# Minibinder mutations against RaiA

The target is ribosome-associated translation inhibitor RaiA from a candidate division TA06 bacterium.

Target sequence: MKNKLELTARHFDLTDNIRDFVEKKLTKFDKHNKYIINMRMVLEQENNRNHVELTIKTRDTIFSSKDEGYDLYISIDNVVDKMHSQLFKHRELFETRRKSS

Starting binder: SMRARLRAAFFEAVYVAKELGIDTPAHKQRLYDIFERHVQLPEPSEAAHRAELEEAVAEEYRARQ

Here is the predicted structure of the unmutated complex.
């Protein structure tokens, strides 16, 4: 899955800790690997504010989630959780259609 | 750092909520609000933060029984 991830940090240097945390959180999407074309996460840090956006391009559509707050790692966790909910709901619809074959 | 310790306590509380079956967006927001308030204090206390998180989880669990 990490081969499909583009991770960009604005206004700060991306550390190994942040990259490792992001990659660990995204492992929950490994079961959707065939469906996902690529993922892009943008991290922005200005003063005491963090903005995180996650975009996942799939064969059907593009999903997006975002969060902002005072802690970068918590905002990363939030966008991943929001994305997981979107993908899970959508995949249930596809699994229902495929079940008949 | 103190921020990292407060953040670890937050994630621990979220984990406990998941194990108890009470992890909802609303409850997670409540836990985050506790974290955010503590991280902004002039002299944050990891122990006080953890105690408040534990009580919030316990209250939610009792309310769901």

All structures and binding outcomes here are predictions, with no experimental measurements behind them.

## R3Q, D23L and Y32R

Against RaiA, mutating R to Q at position 3, D to L at 23 and Y to R at 32 makes for a worse predicted binder. In the parent, R3 forms a salt bridge with target D71, Y32 rests against target I74, and both hydrogen-bond to the target's Y70 backbone. Binder D23 sits in a loop without lasting target contact. The design cannot be placed reliably, no single mutation can be blamed, and the starting binder remains the parent.

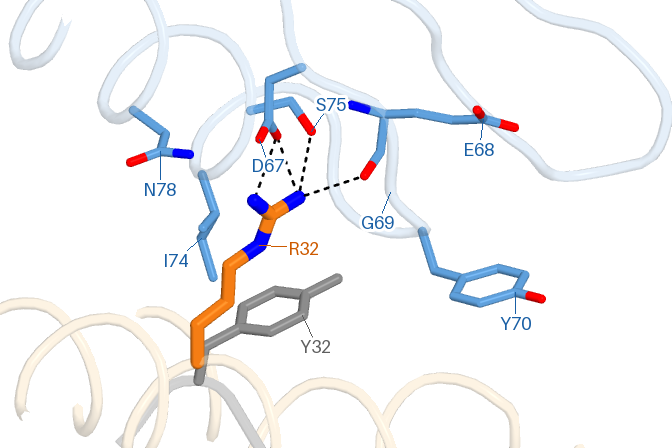
Y32R near target Y70 and I74, with the old side chain gray, the new one orange and target residues blue. In every panel, a dashed line is a polar contact in that particular model; some don't hold up in repeat predictions, and the text doesn't count them.

## E36S

What E to S at position 36 does to predicted binding is reduce it sharply. The parent's E36, on helix 2, lies against the ring of target Y70. Serine may be too short to keep that contact and also lacks the charge, though no dependable pose confirms either explanation.

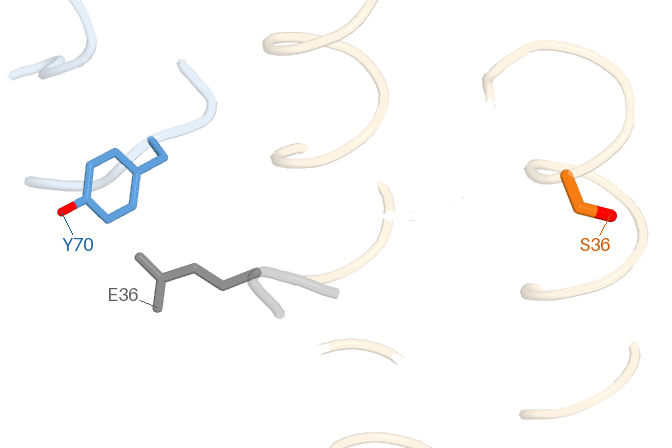
E36S beside target Y70, overlaid on the parent's pose.

## R3Q and A17S

With R to Q at position 3 and A to S at 17, computed affinity falls far below the parent's. Neutral glutamine cannot keep the salt bridge from binder R3 to target D71, while binder A17, also on helix 1, has no regular target contact. The design's placement is uncertain, and the cause of the loss stays open.

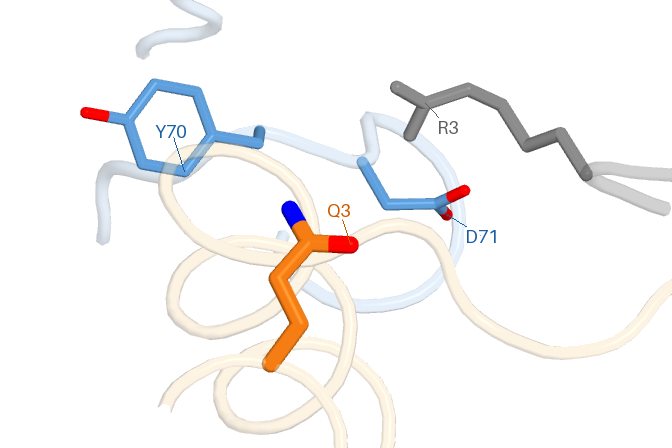
R3Q near target Y70 and D71, overlaid on the parent's pose.

## R3Q, Y15E and A17S

Mutating R to Q at position 3, Y to E at 15 and A to S at 17 makes for a better predicted binder. Binder Q3 keeps the hydrogen bond to the target's Y70 backbone and trades the salt bridge with target D71 for a hydrogen bond. Binder Q40 now touches and hydrogen-bonds to target Y70.

Only Y15E separates this design from the previous one, so it makes the difference in this background. Neither E15 nor S17 steadily contacts the target, which suggests an indirect effect. This design becomes the parent.

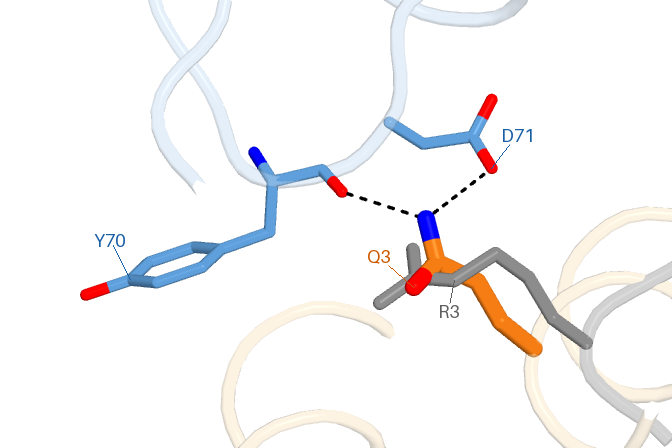
R3Q with target Y70 and D71.

## F11H

The effect of F to H at position 11 is a large drop in predicted binding. From helix 1, the parent's F11 nestles against target F21, Y73, I74 and D77. Histidine is smaller and more polar, which probably suits this largely hydrophobic patch poorly, and no trustworthy complex emerges.

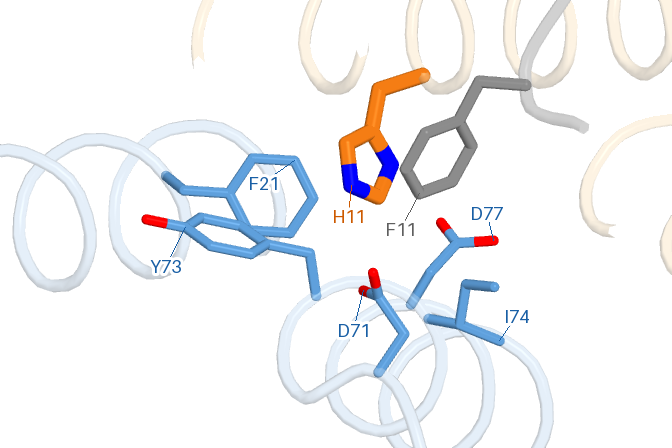
F11H among target F21, Y73, I74 and D77.

## F11V and E36V

With F to V at position 11 and E to V at 36, expected affinity decreases greatly. Short, branched valine probably cannot cover the target's F21 patch as binder F11 does, or lie along target Y70 like binder E36. The pose is unresolved, and either mutation could be responsible.

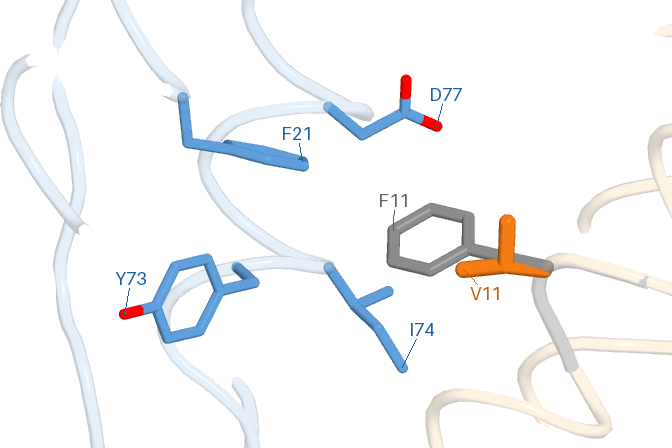
F11V facing target F21, Y73, I74 and D77, overlaid on the parent's pose.

## Y32G and V57I

Against the target, Y to G at position 32 with V to I at 57 makes for a far better predicted binder. Binder G32 gives up tyrosine's contact with target I74 and its hydrogen bond to the target's Y70 backbone. Binder E36 now bonds to that backbone, while binder R7 loses touch with target I74. On helix 3, position 57 has no stable target contact before or after.

Removing the bulky ring may let helix 2 settle differently, or isoleucine may improve the binder's own packing; the two effects cannot be separated. Both mutations pass into the new parent.

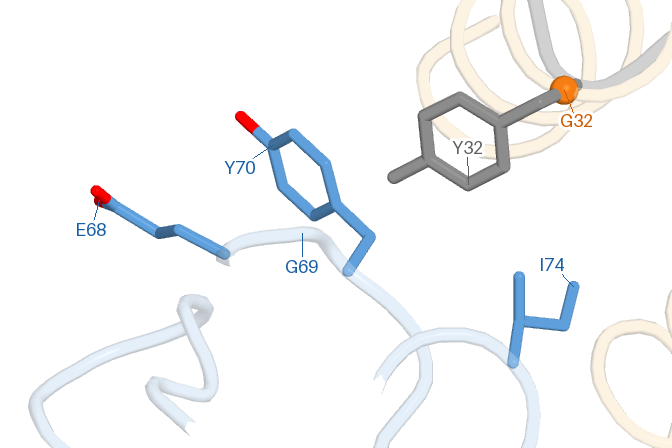
Y32G opposite target E68, G69, Y70 and I74.

## R7K, F10M and Q40G

Together, R to K at position 7, F to M at 10 and Q to G at 40 greatly reduce modelled binding. In the parent, R7 pairs with target D71 and leans on target Y73, F10 touches target I74, and Q40 hydrogen-bonds to target Y70. Lysine keeps the charge but not the flat guanidinium group, methionine lacks the ring, and glycine has no side chain. Any of these could matter, and the new contacts cannot be read reliably.

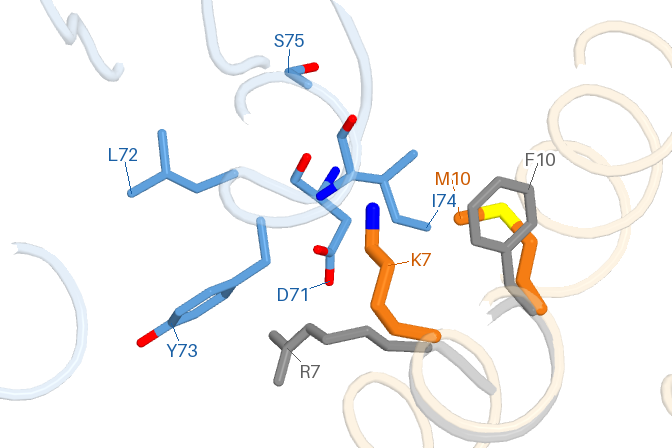
R7K and F10M near target D71, Y73 and I74, overlaid on the parent's pose.

## R7M

With R to M at position 7 alone, predicted affinity is far lower than the parent's. Methionine is long enough to offer some packing but cannot form a salt bridge with target D71. Although the design has no settled pose, this suggests that arginine's charged tip matters here.

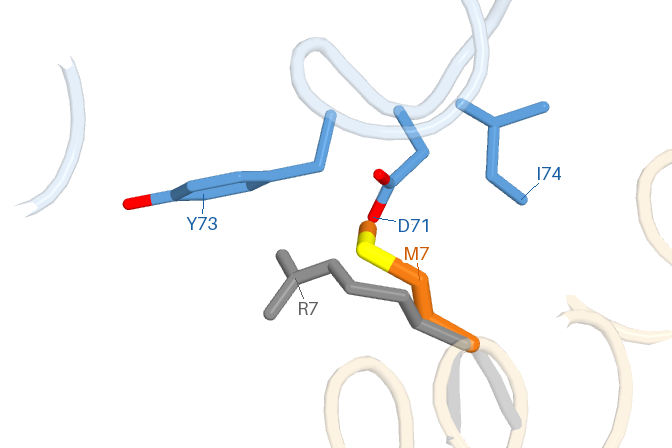
R7M beside target D71, Y73 and I74, overlaid on the parent's pose.

## F11M, E36D and Q40Y

Mutating F to M at position 11, E to D at 36 and Q to Y at 40 makes for a much worse predicted binder. The parent's E36 forms a salt bridge with target R49, lies against target G69 and Y70, and bonds to the latter's backbone. Aspartate, one carbon shorter, may not reach as well. The binder also loses its ring at 11 and gains a bulky one beside target Y70. Without a credible pose, these effects remain entangled.

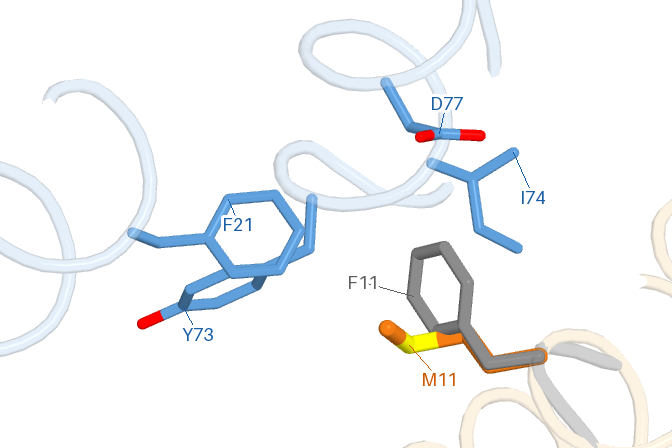
F11M near target F21, Y73, I74 and D77, overlaid on the parent's pose.

## Q3N and F11Y

What Q to N at position 3 and F to Y at 11 do to computed binding is weaken it severely. Asparagine shortens the binder's reach toward target Y70 and D71, and tyrosine adds a hydroxyl that may be costly to bury near target F21 and I74. Both explanations are tentative, since the complex is poorly defined.

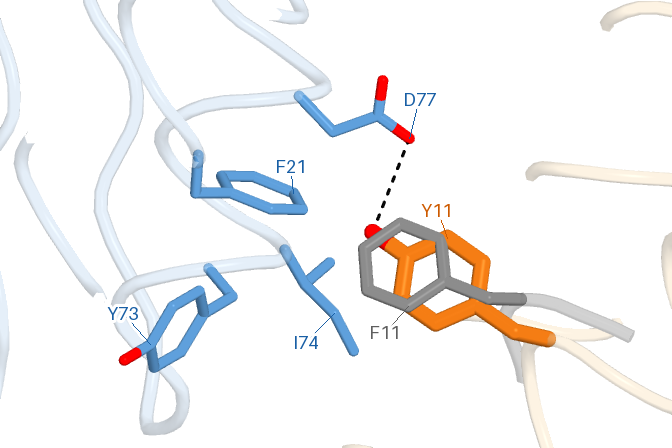
F11Y among target F21, Y73, I74 and D77.

## G32K

With G to K at position 32, predicted affinity increases over the parent. Where glycine has no steady partner, binder K32 forms a salt bridge with target D67, hydrogen-bonds to the target's E68 backbone and lies against target I74. Lysine seems to suit this spot because its slender chain can cover a hydrophobic surface while its amine reaches an acidic one. It also generally favors a helix more than glycine does. K32 is carried forward in the new parent.

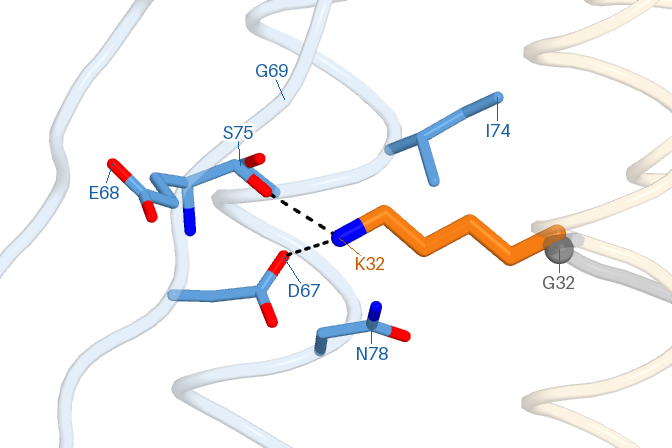
G32K with target D67, E68 and I74.

## K28N and F35Y

Against RaiA, K to N at position 28 with F to Y at 35, both on helix 2, makes for a far worse predicted binder. The parent's K28 forms salt bridges with target D77 and D81, whereas N28 holds no lasting contact. Binder Y35 keeps the packing against target D71 and I74 and adds a hydrogen bond to that aspartate, but binder V39 loses contact with target Y70. The missing salt bridges are a plausible cause, though neither mutation is tested alone.

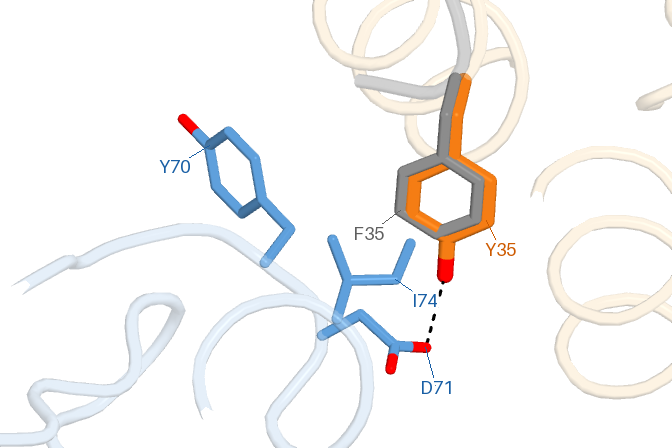
F35Y beside target Y70, D71 and I74.

## R7F, K32R and Q40L

The combined effect of R to F at position 7, K to R at 32 and Q to L at 40 is much weaker modelled binding. Binder F7 cannot pair with the charge of target D71, and the L40 side chain cannot hydrogen-bond to target Y70. Binder R32 stays positive but has a broader tip. No reliable pose shows which change matters most.

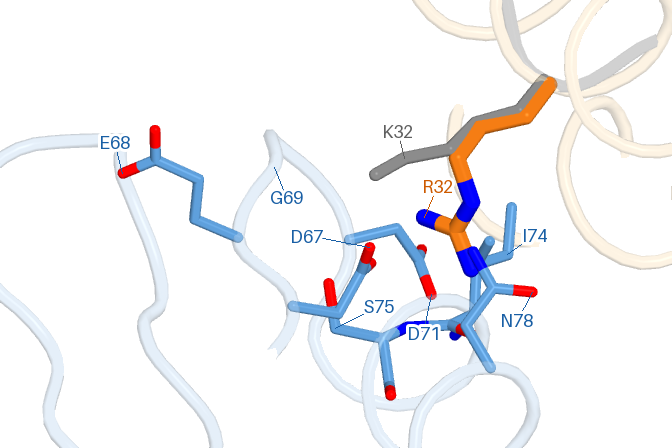
K32R near target D67, E68 and I74, overlaid on the parent's pose.

## F10I

With F to I at position 10, expected affinity drops far below the parent's. Binder I10 still touches target I74, as F10 does, while binder R7 gains contact with that residue and binder K32 loses it. A branched side chain may fit there less well than a flat ring, but these modest shifts do not fully explain so large a loss.

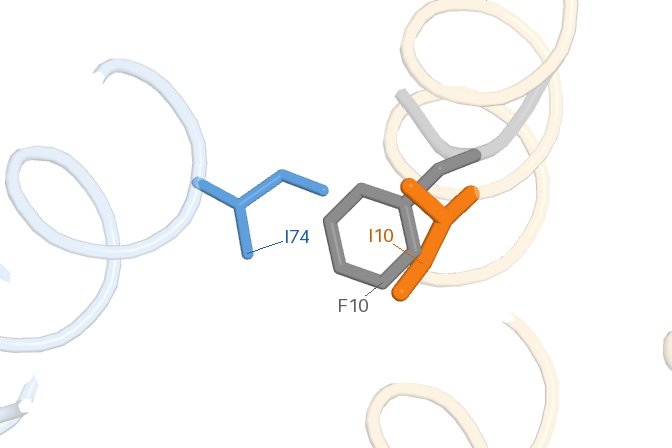
F10I against target I74.

## F10H, K32Q and V39T

Mutating F to H at position 10, K to Q at 32 and V to T at 39 makes for a much poorer predicted binder. Histidine and threonine bring polar groups to positions that rest on target I74 and Y70, respectively, and glutamine cannot keep the salt bridge to target D67. Each could contribute, but the binding geometry is uncertain.

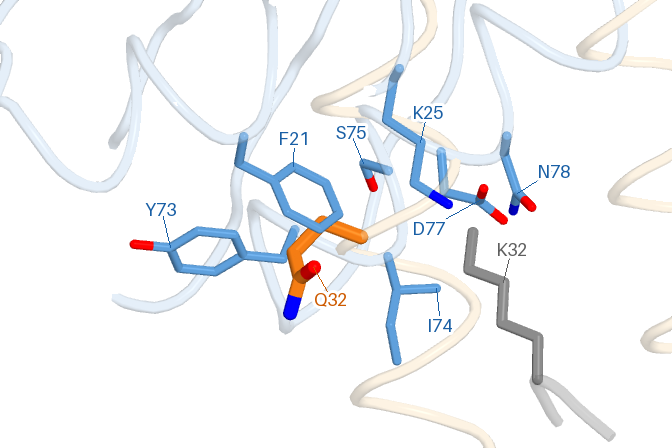
K32Q near target I74, D77 and N78, overlaid on the parent's pose.

## R7G and F35Y

What R to G at position 7 and F to Y at 35 do to predicted binding is reduce it steeply. Glycine removes the side chain that engages target D71 and Y73 and may loosen helix 1, while tyrosine adds a hydroxyl near target D71. No clear pose results. The loss agrees with R7M, although F35Y may share in it.

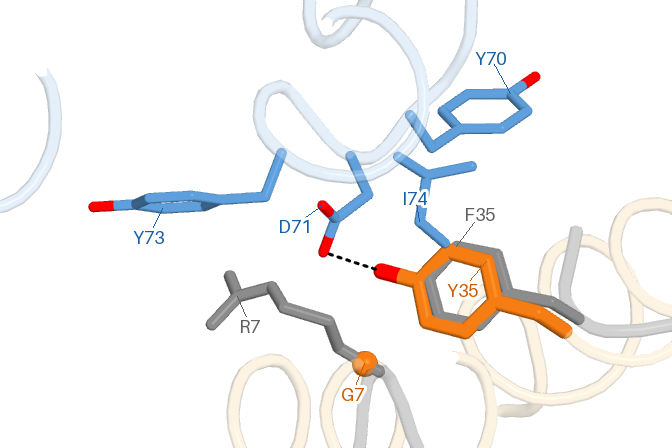
F35Y and R7G around target Y70, D71, Y73 and I74.

## The final design

The best design is the parent formed by G32K, which is predicted to bind far better than the starting binder and has a confidently modelled interface. Relative to the start, it carries R3Q, Y15E, A17S, Y32K and V57I.

Final sequence: SMQARLRAAFFEAVEVSKELGIDTPAHKQRLKDIFERHVQLPEPSEAAHRAELEEAIAEEYRARQ

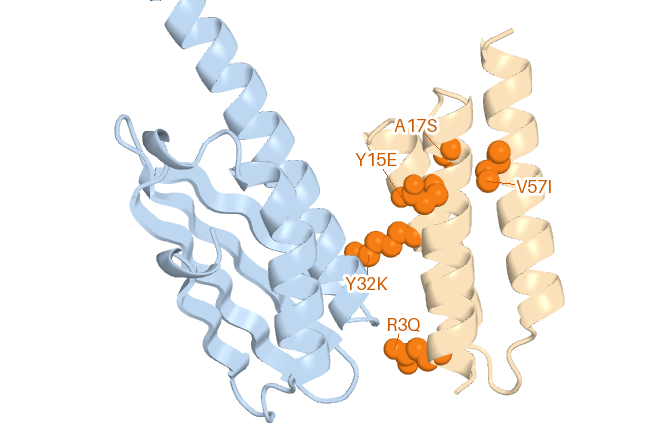
The final complex, with the target pale blue, the binder pale orange and side chains that differ from the start as orange spheres.

## What RaiA wants from a binder

The predictions favor a hydrophobic center around target I74, covered by binder F10, F11 and F35, with F11 extending to target F21 and Y73. Single mutations support phenylalanine at 10 and 11; the case at 35 rests only on combined mutations.

Around that center, they favor long, positive side chains facing the target's aspartates: binder R7 for D71, K32 for D67, and K28 for D77 and D81. The target's Y70 loop is met by hydrogen bonds from binder Q3, E36 and Q40 and by packing from V39, with E36 also pairing with target R49. Glutamate at binder position 15 appears to help without steady contact.

The predictions argue against replacing the central rings with polar or branched side chains, removing the charge at 7, or shortening E36. They also caution against judging a design by one added hydrogen bond, which can come alongside a large overall loss.